ZrgA is a zinc uptake protein from Vibrio, and the sequence used here may represent a single domain of it. The binder, a nanobody, sat against a face made mainly of β-strands, where acidic and polar side chains are interspersed with a few hydrophobic ones.

Target sequence: MKPTILAVVIGMAVSTNVLANEEFRSHEAHVHGKVEVNIAQDGQELLVEVTAPGADVVGFEHAPKTAEQKALFEQAIAQLNKPEELFGFNNTSCTLKFKSVTNTLEGDHDDHEGHDHSEGGHGEFTAEYHYQCSDIANLNTVNTQWFSKFSNTKSMTVNLLTDSVQTQEVLNAERVSFRF

Starting nanobody: QVQLQESGGGLVQAGGSLRLSCAASGGSFGMYNMGWFRQAPGKEREFVAASLGRGGETYYADSVRGRFTISRDNAKNTVYLEMNSLKPEDTAVYYCAARVGPISQFRDPSRIRFWGQGTQVTVSS

Predicted complex (target, then binder):
């Protein structure tokens, strides 16, 4: 009997289906008392994106109707337009270069794409802050005064992605900073 | 503000191919996850594919995996969707989408920060 040499395929066929190792967190619907913050680095720039329920920011999730609601709305917009009172970064010097505060409370039905069926969290604020940071590689601390400014928020989930670090941290009124 | 403009939609026969483009303006797109959703008549908007801003990872809905390929050109601020082996059930308005953060925030259309205006894809039998 001649031995049959079985050709061994040295290379594996790469399939995205086999390597689908994404860590999907369970998606949470819009949850009152929970704020999300995404922080991303691009070169020497830092982007901070905040998504906060209307309930956390102004105490309601519809267009303001009463004079009191309009005053709370204007005060909240003013506070969100002062990111230096909301977030701090240590070991680097960051200069605010761009800010944008938007919301869905003044728009059509809180859903710009017309979907009717969503959890009762229709009103959100989104704040976007872009910074130029002189020594961004030295950035090692994020701190916030959010909980002192918006007492309805129970927790803040911060997703951080820099050139060297990818982490998720949960902040609250007793933990207003993290090191990385 | 990020602005997104789709192109490349049209009518194609089943088994055919189509390439969608989404040009982005108004900022640095290297930090944004970008991708595609679609909405068929009478249905909710659903996730199709995403390309993460950093690391270049790609993600696909099960219904399109192996047939569609997402890619991006950061120098042109453009994301592409190569659609092959098209089926009548791929008929929809296709929307470009952008958001920073983890992929889990991208898969839910209610979590998308920026939308394009949409481009119609019609696959005839």
């Amino acid at each position: 009997m001649k031995p049959t040499i079985l050709a061994v395929v040295i290379g594996m066929a790469v399939s995205t289906n086999v390597l689908a190792n994404e860590e999907f967190r369970s998606h949470e619907a819009h949850v009152h008392g929970k704020v999300e913050v995404n922080i991303a680095q691009d070169g020497q720039e830092l982007l901070v994106e905040v998504t906060a329920p209307g309930a956390d920011v102004v105490g309601f999730e519809h267009a303001p109707k009463t004079a009191e609601q309009k005053a709370l709305f204007e005060q909240a917009i003013a506070q969100l337009n002062k990111p230096e009172e909301l977030f701090g970064f240590n070991n680097t010097s960051c200069t605010l270069k761009f800010k944008s505060v938007t919301n869905t409370l003044e728009g059509d039905h809180d859903d710009h794409e017309g979907h009717d069926h969503s959890e009762g969290g229709h009103g959100e604020f989104t704040a976007e802050y872009h910074y130029q940071c002189s020594d961004i590689a030295n950035l090692n601390t994020v701190n916030t005064q959010w909980f002192s400014k918006f007492s309805n928020t129970k927790s803040m989930t911060v997703n951080l992605l820099t050139d060297s670090v990818q982490t998720q941290e949960v902040l609250n009124a007793e933990r207003v900073s993290f090191r990385f | 503000q990020v602005q997104l403009q789709e192109s490349g939609g049209g009518l194609v026969q089943a088994g055919g191919s189509l390439r969608l483009s989404c040009a982005a303006s108004g900022g640095s797109f290297g930090m944004y996850n970008m991708g595609w959703f679609r909405q068929a008549p009478g249905k909710e908007r659903e996730f199709v594919a995403a390309s993460l801003g950093r690391g270049g990872e790609t993600y696909y809905a099960d219904s399109v995996r192996g047939r569609f390929t997402i890619s991006r050109d950061n120098a042109k601020n453009t994301v592409y969707l190569e659609m092959n082996s098209l089926k009548p059930e791929d008929t929809a308005v296709y929307y470009c989408a952008a958001r920073v953060g983890p992929i889990s925030q991208f898969r839910d259309p209610s979590r998308i920060r920026f939308w394009g205006q949409g481009t119609q894809v019609t696959v005839s039998s």

Residues are numbered sequentially along each chain, not by an antibody scheme. All structures and effects on binding were computed, and none was measured. Each mutant was built on and compared with the reference, the best design up to that point.

The first mutant, S to E at position 104 with R to L at position 107, appeared in the model to improve binding. In CDR3, R107 had rested on the target's F24, whereas leucine made no lasting contact, and position 104 only grazed F24 before and after. The nanobody shifted, bringing its M31 against the target's A40. Any benefit was probably indirect and could not be assigned to either replacement. Both entered the reference.

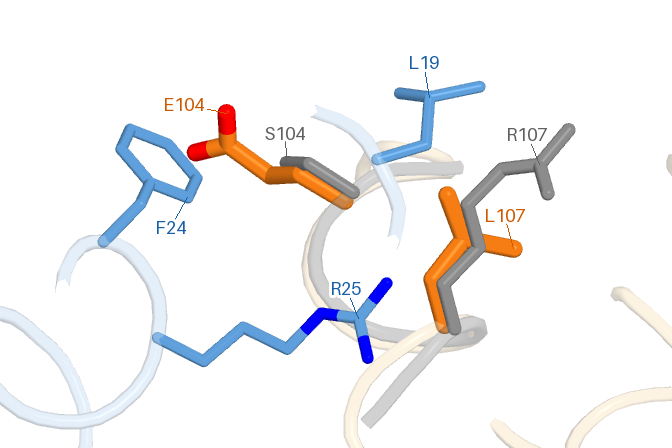
S to E at 104 and R to L at 107 near target F24 and R25, with the old binder overlaid on the new pose, old side chains gray, new ones orange and target residues blue. Only one of the repeated predictions is pictured each time, with dashes for its possible hydrogen bonds; the text follows the consensus of the predictions, so the two can differ.

S to D at position 28 with L to G at position 107 was predicted to leave the nanobody far less able to bind. No reliable pose emerged. S28, in CDR1, had hydrogen-bonded to the target's D42, so aspartate may have set like charges together, while glycine may have loosened CDR3.

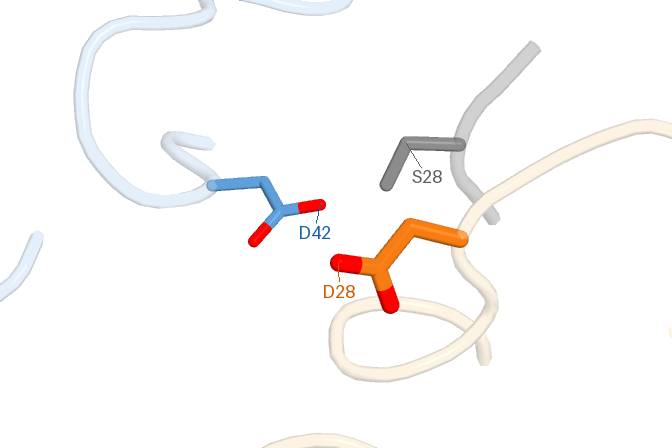
S to D at 28, with target D42.

For G to A at position 101 with E to Y at position 104, the computed affinity declined steeply. These CDR3 residues had only brushed the target's N38 and F24, respectively, yet the mutant could not be placed with confidence. Such light contacts did little to explain the loss.

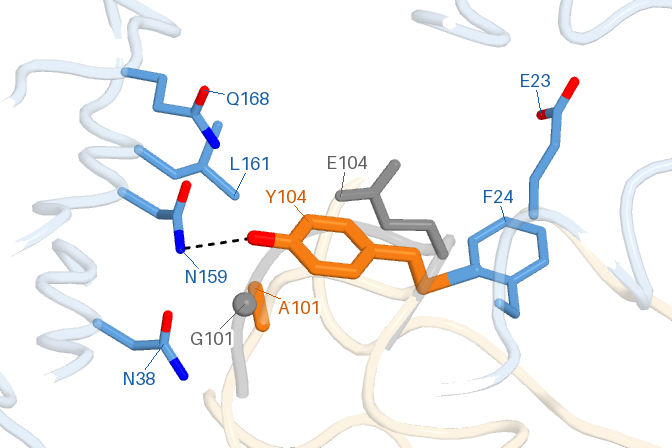
G to A at 101 and E to Y at 104, with target F24, N38 and L161.

With R to P at position 111, the modelled interface became much weaker. This CDR3 arginine had lain against the target's E28 and A29 and formed a salt bridge with E36. Proline offers neither the reach nor the charge and also restricts the backbone, any of which could explain why no convincing complex formed.

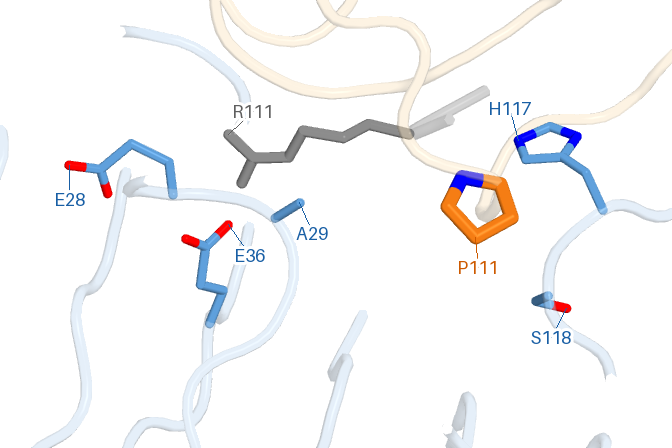
R to P at 111, overlaid on the earlier pose, with target E28, A29 and E36.

G to S at position 101 with E to V at position 104 appeared to impair predicted binding severely, leaving the pose uncertain. Both mutants at this pair of positions had given residue 101 a side chain, so I suspected that the loop needed glycine beside the target's N38. Both had also removed E104, however, which could equally have been responsible.

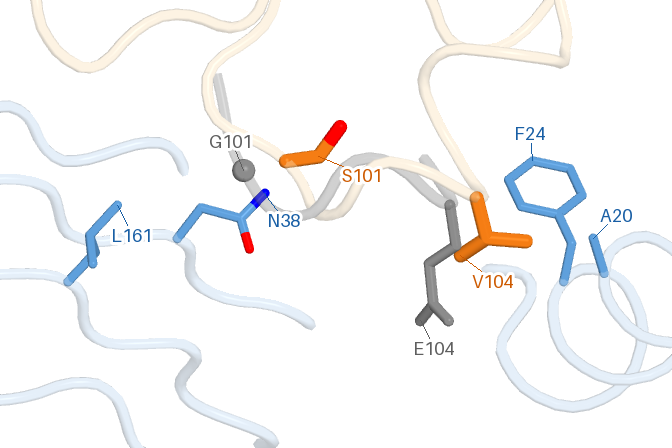
G to S at 101 and E to V at 104, with target F24 and N38.

The mutant with L to P at position 107 was expected to be much less able to bind, and it had no dependable pose. Since the leucine had no stable contact to lose, proline more likely disturbed the conformation of CDR3.

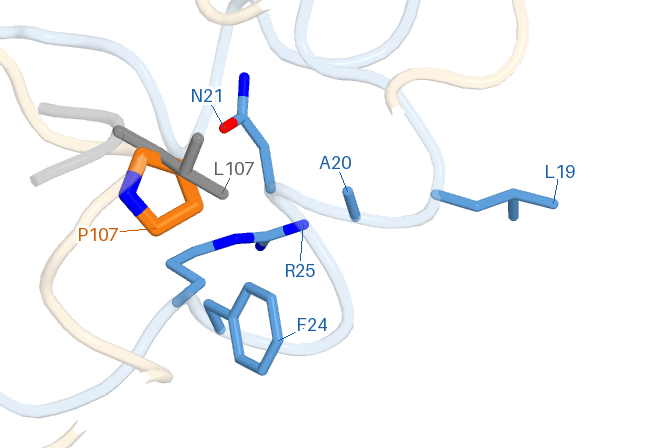
L to P at 107, with target L19, F24 and R25.

For R to M at position 54, the predicted affinity held roughly steady. This CDR2 arginine had hydrogen-bonded to the backbone of the target's Q41 and T162, lain along L161 through D163, and formed a salt bridge with D163. Methionine, in a shifted pose, kept only the packing on L161 and T162, suggesting that the polar contacts brought little net benefit. The reference retained arginine.

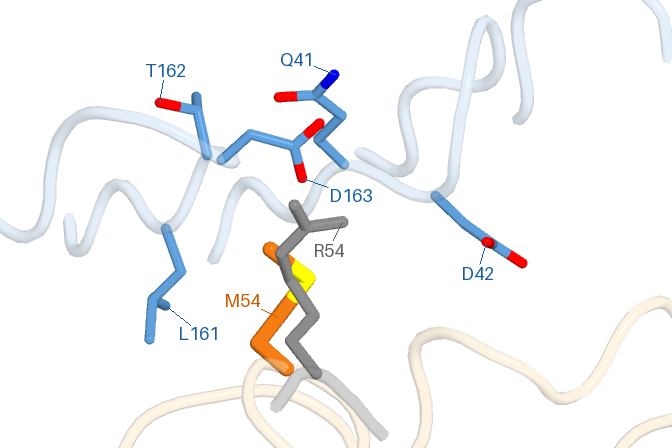
R to M at 54, with target Q41, L161, T162 and D163.

Under R to Q at position 99 with V to Y at position 100, the computed interface weakened greatly and lost any well-defined pose. In CDR3, R99 had paired with the target's E49, and V100 had sat on L47 and E49. Glutamine removed the charge, and tyrosine may have been too bulky for the strand surface, but their effects could not be separated.

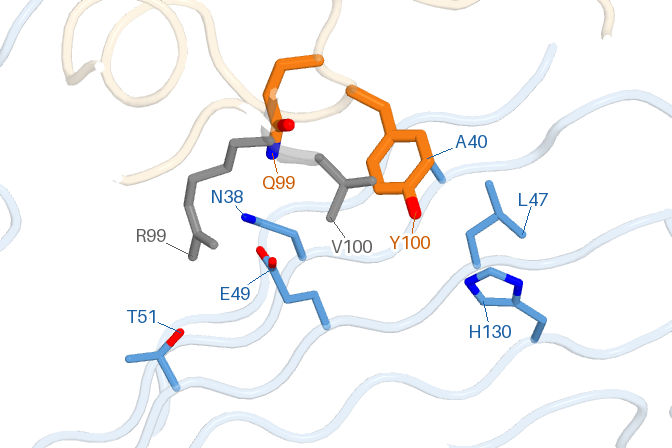
R to Q at 99 and V to Y at 100, with target N38, L47 and E49.

R to V at position 54 appeared to improve modelled binding. Like methionine, valine gave up the arginine's polar contacts and kept the packing on the target's L161 and T162. The nanobody moved, and its S28 switched hydrogen-bond partners from the target's D42 to E45. A compact side chain may have allowed better seating, though the contacts at 54 did not distinguish valine from methionine. V54 joined the reference.

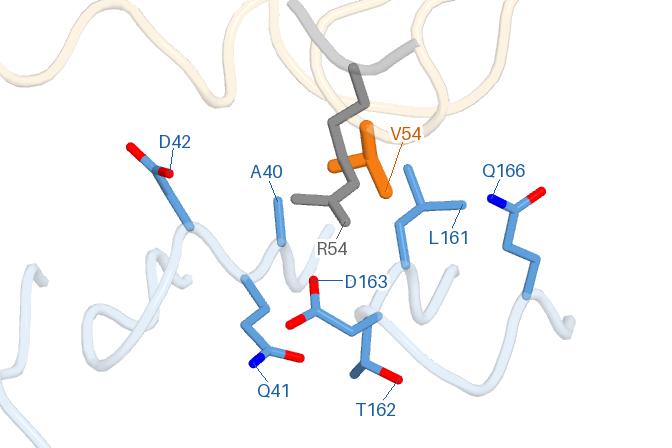
R to V at 54, with target Q41, L161, T162 and D163.

P to D at position 102 with D to N at position 108 was predicted to leave the nanobody far less able to bind, with no trustworthy pose. In CDR3, P102 had packed against the target's N159, while D108 merely skimmed F24 and S26. Exchanging a rigid ring for a charge beside an acidic face seemed the likelier cause, although neither replacement was tried alone.

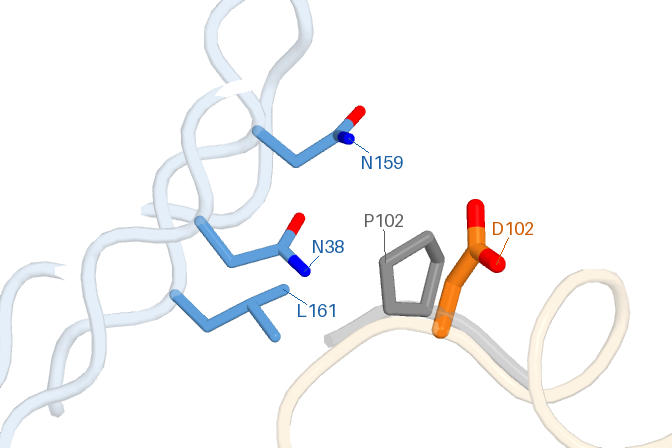
P to D at 102, overlaid on the earlier pose, with target N38, N159 and L161.

For G to A at position 30, the computed affinity fell sharply. Both residues made only glancing contact with the target's D42, but the pose changed and the nanobody's R113 lost a salt bridge to the target's E49. So large a response to one methyl group suggested that CDR1 relied on glycine's backbone freedom or small size.

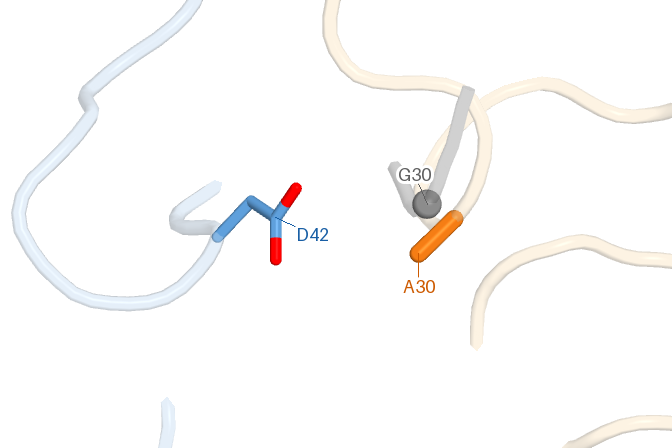
G to A at 30, with target D42.

With Q to G at position 105, the predicted interface became far weaker, and the nanobody found no clear placement. The glutamine had hydrogen-bonded to the target's N38. Glycine removed that amide pairing and probably made CDR3 more mobile as well.

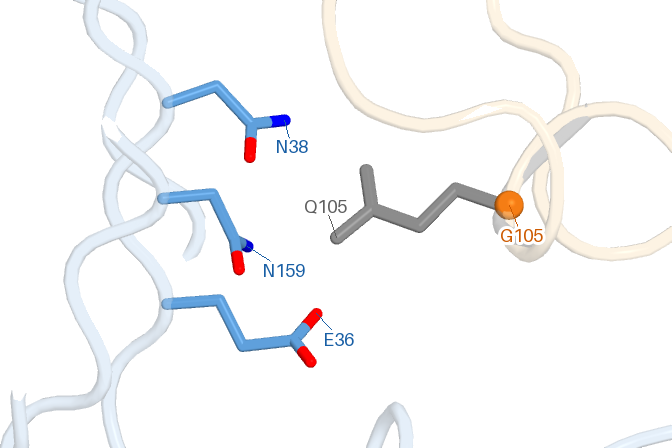
Q to G at 105, overlaid on the earlier pose, with target E36, N38 and N159.

V to N at position 100 with D to Y at position 108 appeared in the model to impair binding badly. V100 had packed on the target's L47 and E49 and made a backbone hydrogen bond to N38, but asparagine kept only the L47 contact. Y108 settled against the target's F24, while the pose shifted and the nanobody's S28 let go of E45. The new aromatic contact evidently did not make up for these losses.

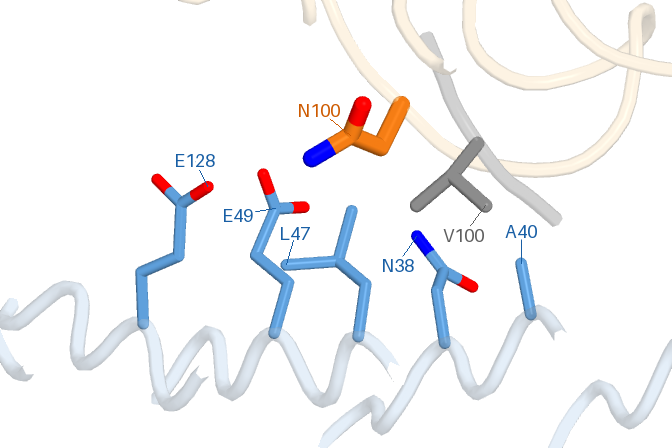
V to N at 100, with target N38, L47 and E49.

The mutant with Y to W at position 32 and L to I at position 107 was expected to be much less able to bind, and its pose was unresolved. Y32, in CDR1, had packed on the target's L47 and hydrogen-bonded to E128, while L107 by then rested on F24. Tryptophan is larger and lacks the hydroxyl, and isoleucine branches nearer the backbone, so either could have spoiled the fit.

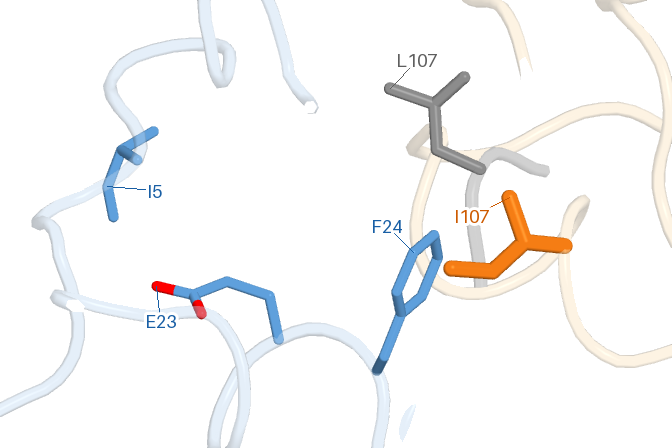
L to I at 107, with target E23 and F24.

For G to K at position 30, the modelled affinity dropped heavily. Where glycine had grazed the target's D42, lysine formed a salt bridge with E45, and the nanobody's V54 gained contact with Q41. The accompanying shift, however, broke S28's bond to E45, Y32's packing on L47 and V100's backbone bond to N38. As with alanine, a side chain here seemed to unseat the binder.

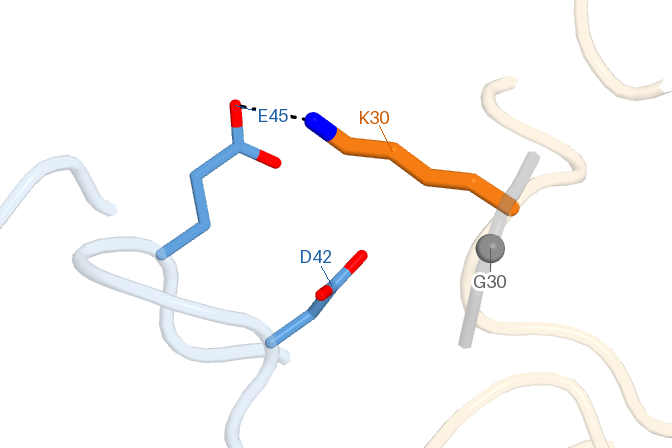
G to K at 30, with target D42 and E45.

Under R to V at position 113 with F to H at position 114, the predicted interface became stronger. At the end of CDR3, valine surrendered the arginine's salt bridges to the target's E49 and E128 but stayed against T126. Histidine packed on and hydrogen-bonded to E128, which phenylalanine had scarcely reached. As the pose adjusted, the nanobody's M31 met the target's E45, and its Y32 gained packing and a hydrogen bond with H130. These gains apparently outweighed the lost ion pairs, and both replacements were kept.

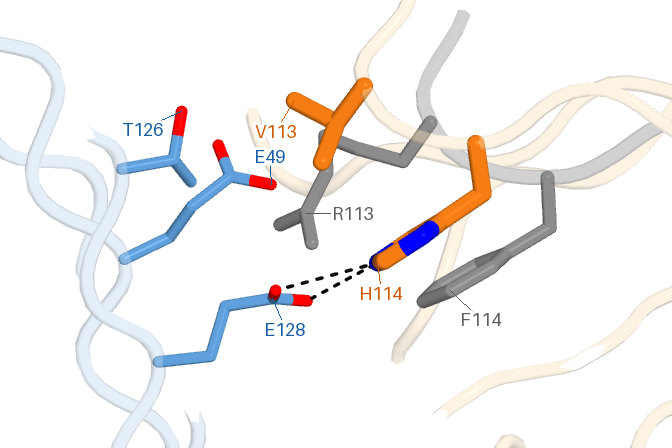
R to V at 113 and F to H at 114, with target E49, T126 and E128.

That mutant was the best design overall, carrying V54, E104, L107, V113 and H114. Its interface was modelled with confidence, and it was predicted to bind far better than the starting nanobody.

Final nanobody: QVQLQESGGGLVQAGGSLRLSCAASGGSFGMYNMGWFRQAPGKEREFVAASLGVGGETYYADSVRGRFTISRDNAKNTVYLEMNSLKPEDTAVYYCAARVGPIEQFLDPSRIVHWGQGTQVTVSS

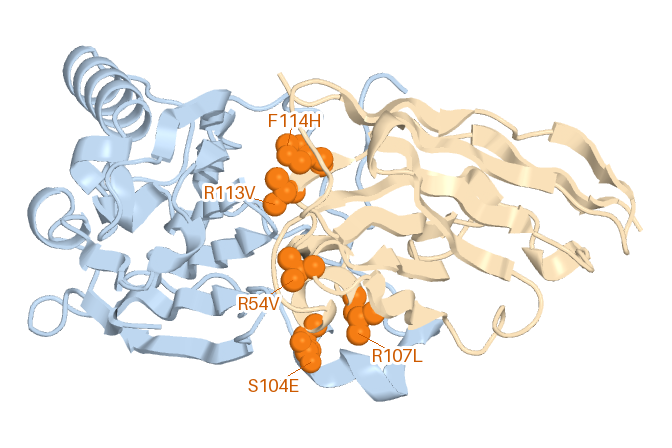
The whole final complex, with the target pale blue, the nanobody pale orange and side chains that differ from the start as orange spheres.

Taken together, the predictions favored a binder that covered the target's L47 with M31, Y32 and a compact hydrophobic V100, and set P102 against N159. Around that core they favored well-placed polar partners: the binder's S28 for E45, Y32 and H114 for E128, an amide at 105 for N38, and arginines at 99 and 111 for E49 and E36. Several of these were changed only in pairs, so their individual importance remained uncertain.

Despite the acidic surface, positive charge was not favored everywhere. Valine served at binder position 54 against the target's L161 and, together with H114, at 113 against T126. The predictions argued against side chains at binder position 30, prolines at 107 or 111 and glycine at 105. More tentatively, they argued against replacing G101, enlarging residues 32 or 100, and adding acidic groups at 28 or 102.